# An antibody Fv against a KTSC domain-containing protein

## The starting design

The target was a KTSC domain-containing protein from a candidate division KSB1 bacterium, and the binder was an antibody Fv. Every structure and binding effect here was computed, and none was measured.

Target sequence: MASAILETKIERQPLKSHKLVSAGYDSDTWTFEVELKNGKVFQYYGVPEYIYKLFEEEDAKARFFDEYIKDAGYSFSQVD

Starting design: VH: EVQLQQSGAELVKAGASVKLSCPASGLDINKDFIHWVKQRPEQGLEWIGRILQDFDSRKFDPKFQGKATITADTSSNTAYLQLSSLTSEDTAVYYCARDKIGTLDYWGQGTTLTVSS VL: DIQMTQSSSSFSVSLGDRVTITCKATEDIHGQVAWYQQKPGSAPRLLISGFNKLETGVPSRFSGSGSGKDYTLSITSLQTEDVATYYCQQQRGEFFTFGGGTKLEIK

The predicted pose of the binder on its target:
Amino acid sequence: MASAILETKIERQPLKSHKLVSAGYDSDTWTFEVELKNGKVFQYYGVPEYIYKLFEEEDAKARFFDEYIKDAGYSFSQVD
Amino acid sequence: EVQLQQSGAELVKAGASVKLSCPASGLDINKDFIHWVKQRPEQGLEWIGRILQDFDSRKFDPKFQGKATITADTSSNTAYLQLSSLTSEDTAVYYCARDKIGTLDYWGQGTTLTVSS
Amino acid sequence: DIQMTQSSSSFSVSLGDRVTITCKATEDIHGQVAWYQQKPGSAPRLLISGFNKLETGVPSRFSGSGSGKDYTLSITSLQTEDVATYYCQQQRGEFFTFGGGTKLEIK
């Protein structure tokens, strides 16, 4: 995982979800970023772009995030 | 341990269809991406497509649209590749493979399909 | 669609050689490349993911490098068991694509 992740600024787009507020992806660093309804923001590292594209397409975004990003084994950190 | 137990050989006449199976153990076919890869004799690897059964999601290389159908049966923990209107160009080894975290880390041993005239 | 090109289809090699296999993508893939080894009669084996992450059980004589569109697989001190065909595969796009393969052959 690249140390430049701390300097990465990821533009997020609003989501329609009961759990997630916004999400974005940086293909240069393979970083998925998500803002939760509780105000916390997380970054997940090493996420292939096709996983993000599937996340964008699916209506059940919270379940997809939980199962295929949050609990999939990617390294992550809380950034806000 | 993850295993993808493919059958070894199929001989089928041109114009027919075939359904190749990929029974799995050590993983839940409903929850993992399963990919199919074609390799013609002495040729390279060609990606056919993938399935994520949990979200009823399928993606195919455009050149296999209309040729290939990918399905899964959660009760038997088996993925399937169906090929239609077989021709000699379909003679190949067909692999199934598991994708976890963006890599094809487990592969079946492949099924050799021979299409006879 | 992202296409992958391995410019050499085969190399003649000797035991102990340092071998470098190259792979070029049609667009920037940001290190999202995997490398596979395939021996005759066997399924491919994952060697490297994320351009440079060695899979568990893969000998340390294998390494990966690159950036942008250009990536390499290197083998230092070639062993007999390394004689195989090697494929790159891009992990970035919605459609996975493989390079055409590079076969290592003993001189």
């Amino acid at each position: 995982m690249a140390s430049a992740i701390l300097e990465t600024k990821i533009e997020r787009q609003p989501l329609k979800s009961h759990k997630l507020v916004s999400a974005g992806y940086d293909s240069d660093t393979w970083t998925f970023e998500v803002e939760l309804k509780n105000g916390k923001v997380f970054q997940y590292y090493g996420v292939p772009e096709y996983i993000y594209k599937l996340f964008e397409e699916e209506d059940a975004k919270a379940r997809f995030f939980d199962e295929y990003i949050k609990d999939a084994g990617y390294s992550f950190s809380q950034v806000d | 341990e993850v295993q993808l137990q493919q059958s070894g050989a199929e001989l089928v006449k041109a114009g027919a269809s075939v359904k190749l199976s990929c029974p799995a153990s050590g993983l839940d076919i409903n929850k993992d991406f399963i990919h199919w890869v074609k390799q013609r004799p002495e040729q390279g690897l060609e990606w056919i497509g993938r399935i994520l059964q949990d979200f009823d999601s399928r993606k195919f290389d455009p050149k296999f649209q209309g040729k290939a159908t990918i399905t899964a049966d959660t009760s038997s923990n088996t993925a399937y590749l169906q090929l239609s209107s077989l021709t000699s160009e379909d003679t190949a080894v067909y692999y199934c493979a598991r994708d976890k975290i963006g890599t094809l880390d487990y592969w079946g041993q492949g099924t050799t399909l021979t299409v006879s005239s | 669609d992202i296409q992958m090109t391995q410019s050499s289809s085969s190399f003649s090699v000797s035991l102990g050689d340092r071998v470098t296999i190259t792979c070029k993508a049609t667009e920037d893939i940001h290190g999202q490349v995997a490398w596979y080894q395939q021996k005759p009669g066997s399924a491919p084996r994952l060697l490297i993911s994320g351009f440079n992450k060695l899979e568990t059980g893969v000998p340390s004589r294998f390494s990966g490098s690159g950036s942008g569109k250009d990536y390499t697989l290197s083998i230092t001190s070639l062993q007999t068991e390394d004689v195989a065909t090697y494929y790159c595969q891009q992990q970035r796009g919605e459609f996975f694509t493989f390079g055409g393969g590079t076969k290592l052959e003993i001189k």

Numbering runs sequentially along each chain. H: and L: mark the binder's heavy and light chains, and unprefixed residues belong to the target.

The heavy chain lay across a helical, largely aromatic surface. H:F33 packed against Y50, I51 and L54, and H:F55 against E58, R63, F64 and Y68. Salt bridges joined H:K31 to E67 and H:D54 to R63. Around Y50 were also H:R50, H:D99 and L:F96. In the light chain, L:H30 and L:Q32 reached the strand and loop residues from Y25 to W30, while L:R92 paired with E49.

Each round mutated the incumbent, the best design up to that point.

## CDR-H3 at the target's Y50

In round 1, H:D99→Y was predicted to boost binding, and the variant became the incumbent. The aspartate had hydrogen-bonded to Y50, whereas the tyrosine only grazed P48, Y50 and I51. Nearby, H:R50 switched from packing on Y50 to hydrogen-bonding with it, H:K59 gained a salt bridge to E57, and L:Q32 bonded to the E49 backbone, although H:I101 and L:E94 lost some packing. A neutral ring may suit this hydrophobic patch better than a carboxylate, which is costly to strip of water.

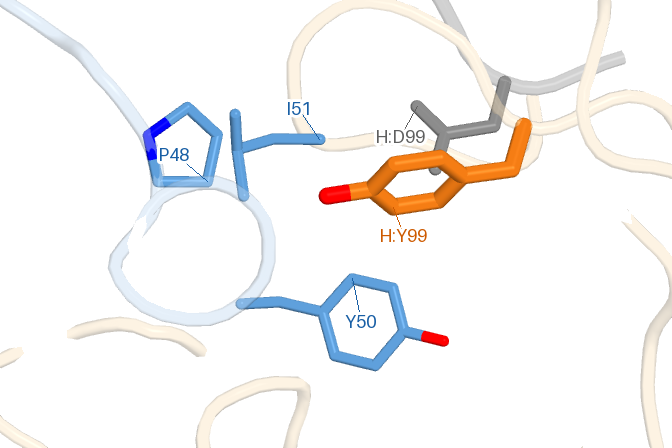
H:D99→Y beside P48, Y50 and I51, with the old side chain gray, the new one orange and target residues blue. Throughout, dashed lines are the polar contacts of just the one model drawn; the text follows the consensus of the predictions, so the two can differ.

## CDR-L3 and the surrounding loops

Round 2 combined H:N30→Y with L:R92→K, and predicted affinity decreased. H:N30 had brushed Y68, but the tyrosine found no stable contact. The lysine still packed on E49, yet lacked the arginine's salt bridge and sat near the like-charged K53. Losing that ion pair is a plausible cost, though the two mutations were not separated.

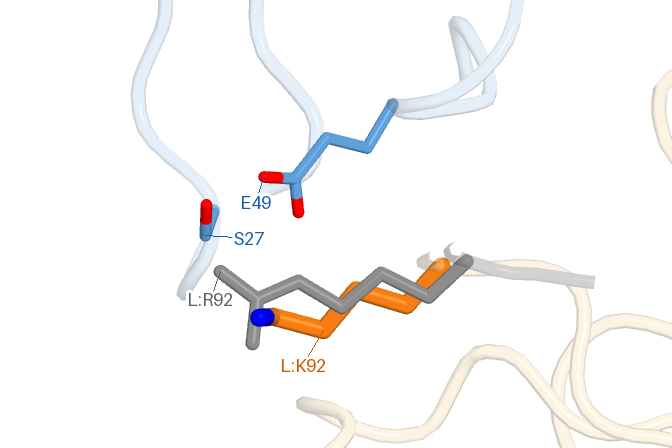
L:R92→K with the target's S27 and E49.

L:E55→Q and L:G93→D, made together in round 3, were predicted to be strongly deleterious. Position L:55 had no lasting target contact in either form, and L:93 only skimmed Y50. The surroundings shifted, however. H:F33 and H:R50 lost their interactions with Y50 and the H:K59 salt bridge broke, while H:Y99 and L:E94 gained contacts with Y50.

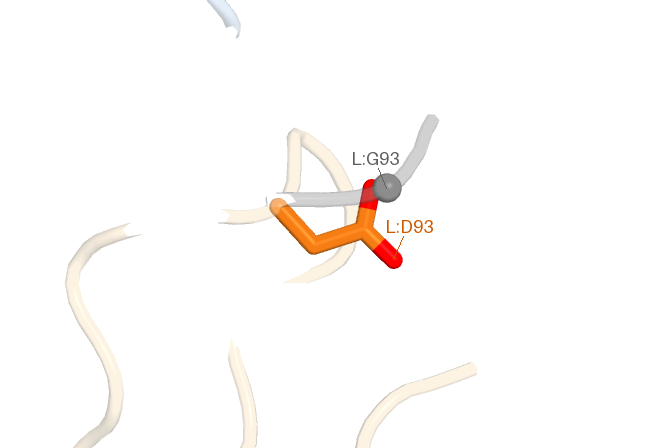
L:G93→D, with no target residue near enough to draw.

Round 4 paired H:I101→N with L:G93→D and was predicted to diminish binding. The isoleucine had lightly touched P48, A72 and Y74; the asparagine hydrogen-bonded to Y74. L:D93 formed a salt bridge with K53. These new polar contacts evidently did not compensate for other changes, which again included H:F33 coming off Y50.

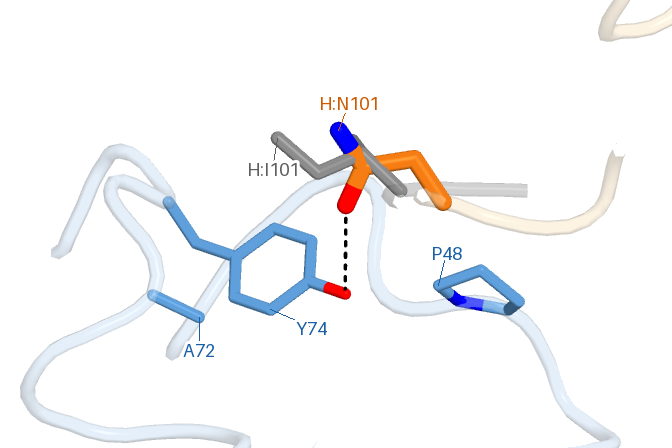
H:I101→N with P48, A72 and Y74.

With L:G93→D alone, in round 5, predicted affinity fell sharply. Like the glycine, the aspartate hardly met Y50, but H:F33 lost its packing there and L:Q32 lost its hydrogen bonds to E49. Glycine may allow a loop shape, or a close approach, that a charged side chain disturbs.

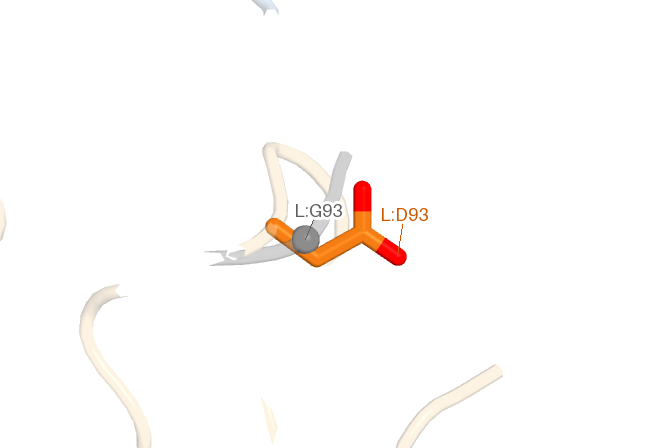
L:G93→D, with the old binder overlaid on the new pose and no target residue close enough to show.

Round 6 made L:R92→K and L:G93→D, for a large predicted loss of binding. The lysine gave up the E49 salt bridge and barely reached P48, E49 and Y50, while L:D93 remained marginal. H:F33 and H:R50 lost their hold on Y50, echoing round 3.

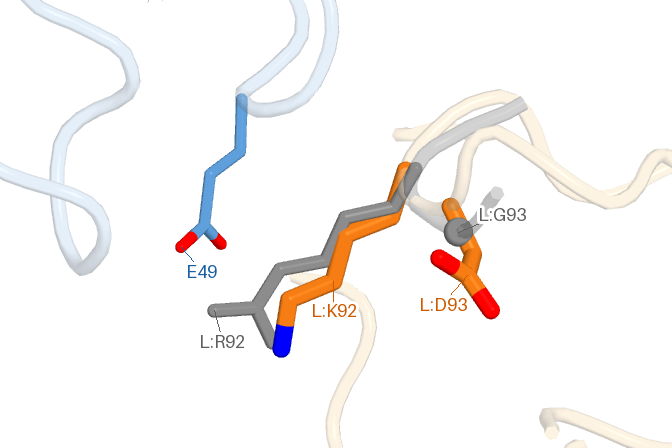
L:R92→K and L:G93→D near E49, with the old binder overlaid on the new pose.

In round 7, L:E55→Q by itself was predicted to be neutral, and the incumbent stayed. Neither side chain engaged the target. Together with round 5, this pointed to L:G93→D as the source of the loss in round 3.

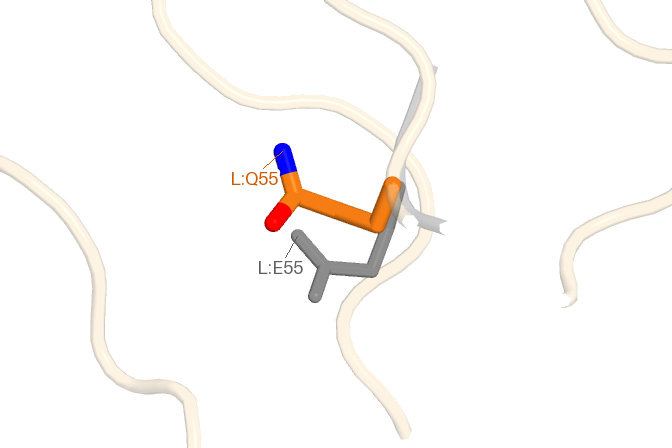
L:E55→Q, with no target residue within drawing range.

## CDR-H2, CDR-H3 and CDR-L1

Round 8 introduced H:K59→F and H:G102→P, which were predicted to diminish binding greatly. Phenylalanine could not replace the lysine's salt bridge to E57 and only brushed L54 and E57. The proline lost the glycine's faint contact with P48, and the hydrogen bond from H:R50 to Y50 disappeared. The missing charge, a stiffened CDR-H3, or both could have been responsible.

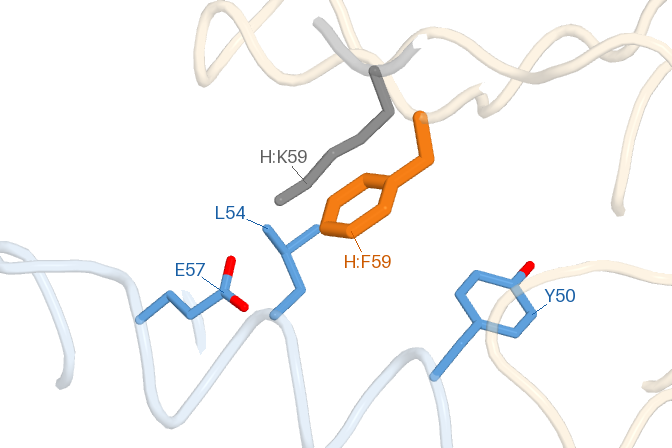
H:K59→F with Y50, L54 and E57.

Predicted affinity increased in round 9 with H:I101→N and L:H30→K, and both passed into the new incumbent. The asparagine, like the isoleucine, only grazed P48, A72 and Y74. The lysine kept the histidine's packing on S27 and backbone hydrogen bond to W30, and replaced its hydrogen bond to D28 with a salt bridge. A full positive charge facing this acidic loop is an appealing explanation, but neither mutation was tested alone.

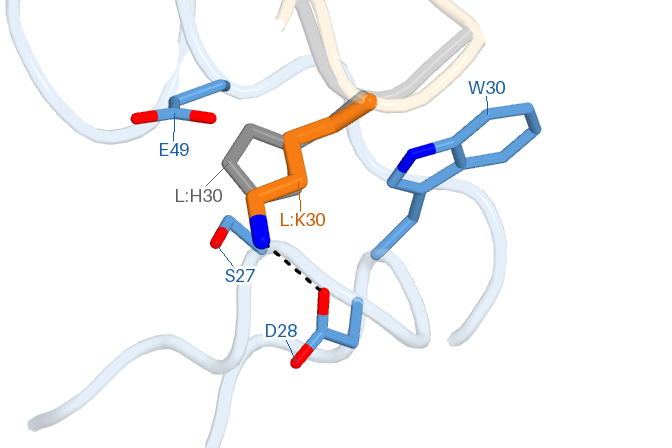
L:H30→K with S27, D28, W30 and E49.

Round 10 applied L:R92→K and L:G93→D to this incumbent, and the pair was predicted to be deleterious. Here the lysine kept the E49 salt bridge and added a backbone hydrogen bond to K53, though it also lay near that residue's positive charge. L:D93 lightly touched Y50 and K53. The contacts did not clearly explain the loss.

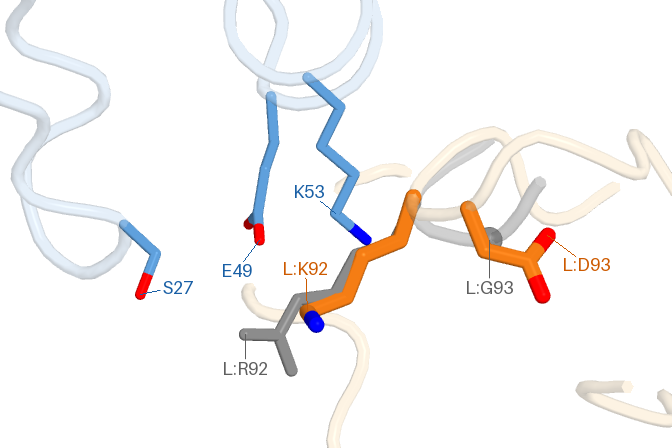
L:R92→K and L:G93→D with S27, E49 and K53.

In round 11, H:F55→Y with L:K30→E caused a steep drop in predicted affinity. No reliable pose emerged, so the new contacts were unknown. Glutamate would put a negative charge where lysine had paired with D28, and the tyrosine's hydroxyl might crowd the site among E58, R63, F64 and Y68. Both explanations are conjecture.

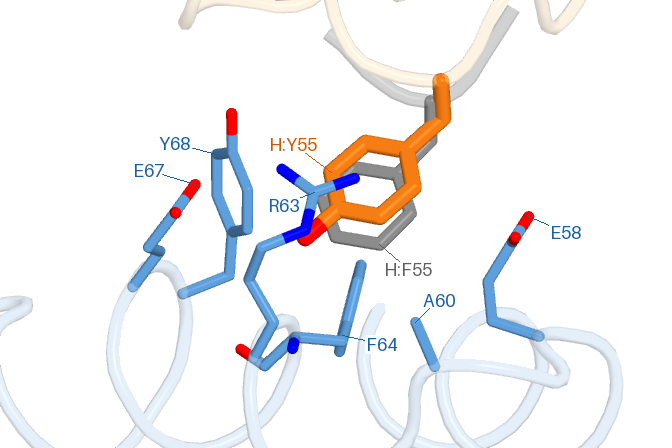
H:F55→Y with E58, A60, R63, F64, E67 and Y68, the variant overlaid on the earlier design's pose.

## The Y50 patch and outlying positions

H:Y99→E and L:Q91→F were predicted to diminish binding in round 12. In the incumbent, H:Y99 packed on Y50; the glutamate did so too and added a hydrogen bond. L:Q91 had barely met Y50, whereas the phenylalanine packed on W30 and P48. In exchange, L:F51 lost W30, and the hydrogen bonds from H:R50 to Y50 and from L:Q32 to E49 were lost. The new contacts appeared to displace existing ones.

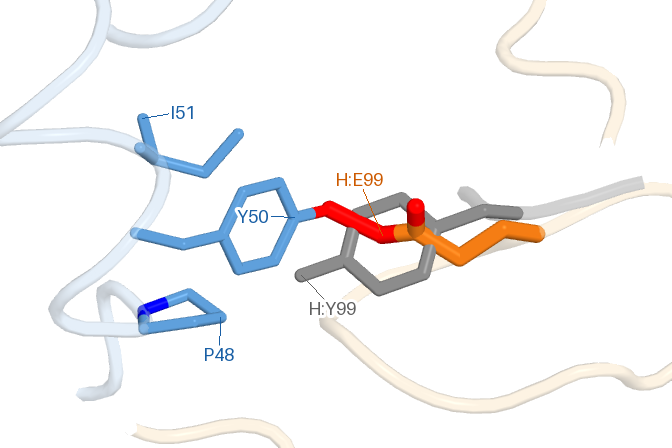
H:Y99→E with P48, Y50 and I51.

Round 13 combined H:Y99→E with L:R92→K and was predicted to be highly deleterious. The lysine preserved the arginine's packing and salt bridge at E49. The glutamate again bonded to Y50 while H:R50 and L:Q32 lost the same hydrogen bonds, even as H:N101 gained contacts with Y74.

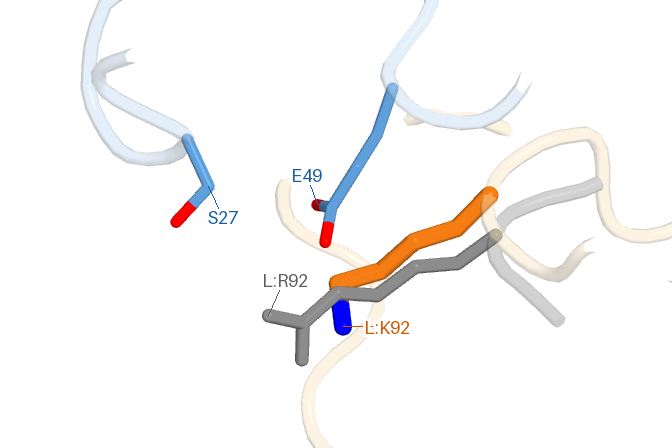
L:R92→K beside S27 and E49.

H:I29→V, in round 14, left predicted affinity essentially unchanged and was not carried forward. Neither residue made a stable target contact. H:F33 lost its packing on Y50 and H:D54 its hydrogen bond to Y68, so those losses alone need not signal a poorer design.

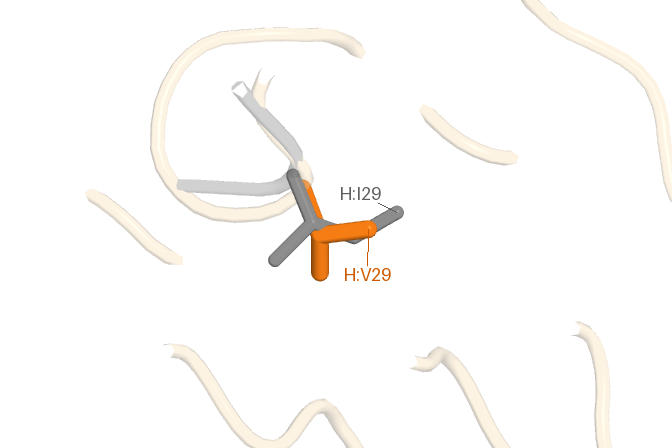
H:I29→V, with no target residue near enough to appear.

Round 15 made H:Y99→E and L:N52→S, and predicted affinity decreased markedly. The glutamate packed on Y50 as the tyrosine had, L:52 stayed out of contact, and H:N101 again engaged Y74. These contacts offered little explanation. H:Y99→E was never tested alone, but its repeated showing, together with round 1, suggested that an acid fits poorly here.

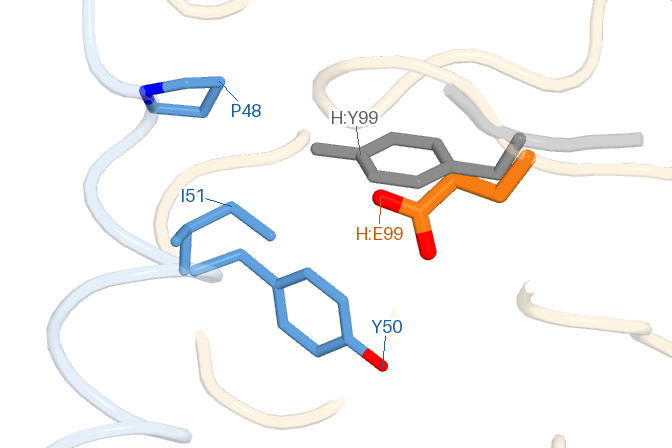
H:Y99→E beside P48, Y50 and I51.

## What the target wants

The best design was the round 9 incumbent, carrying H:D99→Y, H:I101→N and L:H30→K. Its modelled interface was confident, and it was predicted to bind far better than the starting design.

Final design: VH: EVQLQQSGAELVKAGASVKLSCPASGLDINKDFIHWVKQRPEQGLEWIGRILQDFDSRKFDPKFQGKATITADTSSNTAYLQLSSLTSEDTAVYYCARYKNGTLDYWGQGTTLTVSS VL: DIQMTQSSSSFSVSLGDRVTITCKATEDIKGQVAWYQQKPGSAPRLLISGFNKLETGVPSRFSGSGSGKDYTLSITSLQTEDVATYYCQQQRGEFFTFGGGTKLEIK

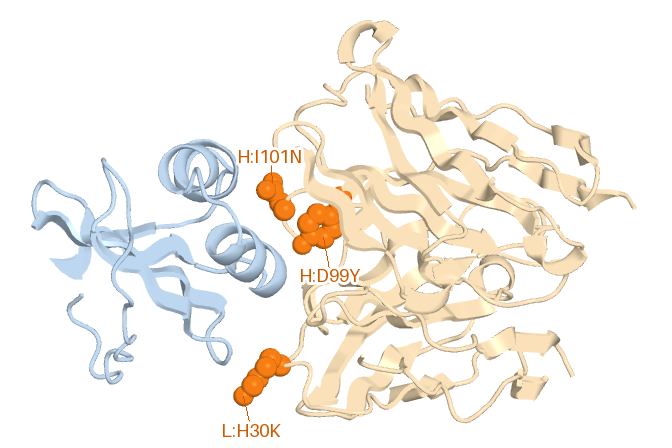
The whole final complex, with the target pale blue, the binder pale orange and side chains that differ from the start as orange spheres.

The predictions favored an aromatic core. H:F33, H:Y99 and L:F96 surrounded Y50, with H:R50 supplying a hydrogen bond, while H:L52 and H:F55 covered the Y68 side and L:F51 packed on W30. Of these positions, only H:99 was varied alone, and there tyrosine was preferred to aspartate.

Around that core, the favored design matched the target's charges: L:K30 with D28, L:R92 with E49, H:K59 with E57, H:K31 with E67 and H:D54 with R63. L:Q32 added hydrogen bonds to E49, and asparagine was acceptable at the edge position H:101.

The predictions argued for keeping glycine at L:93 and avoiding acids there and at H:99. Variants that replaced L:R92 with lysine, or removed the positive charge from H:K59 or L:K30, also fared worse, though always alongside another mutation. Conservative changes at the non-contacting L:55 and H:29 made little predicted difference, and a new hydrogen bond or salt bridge was not by itself a sign of improvement.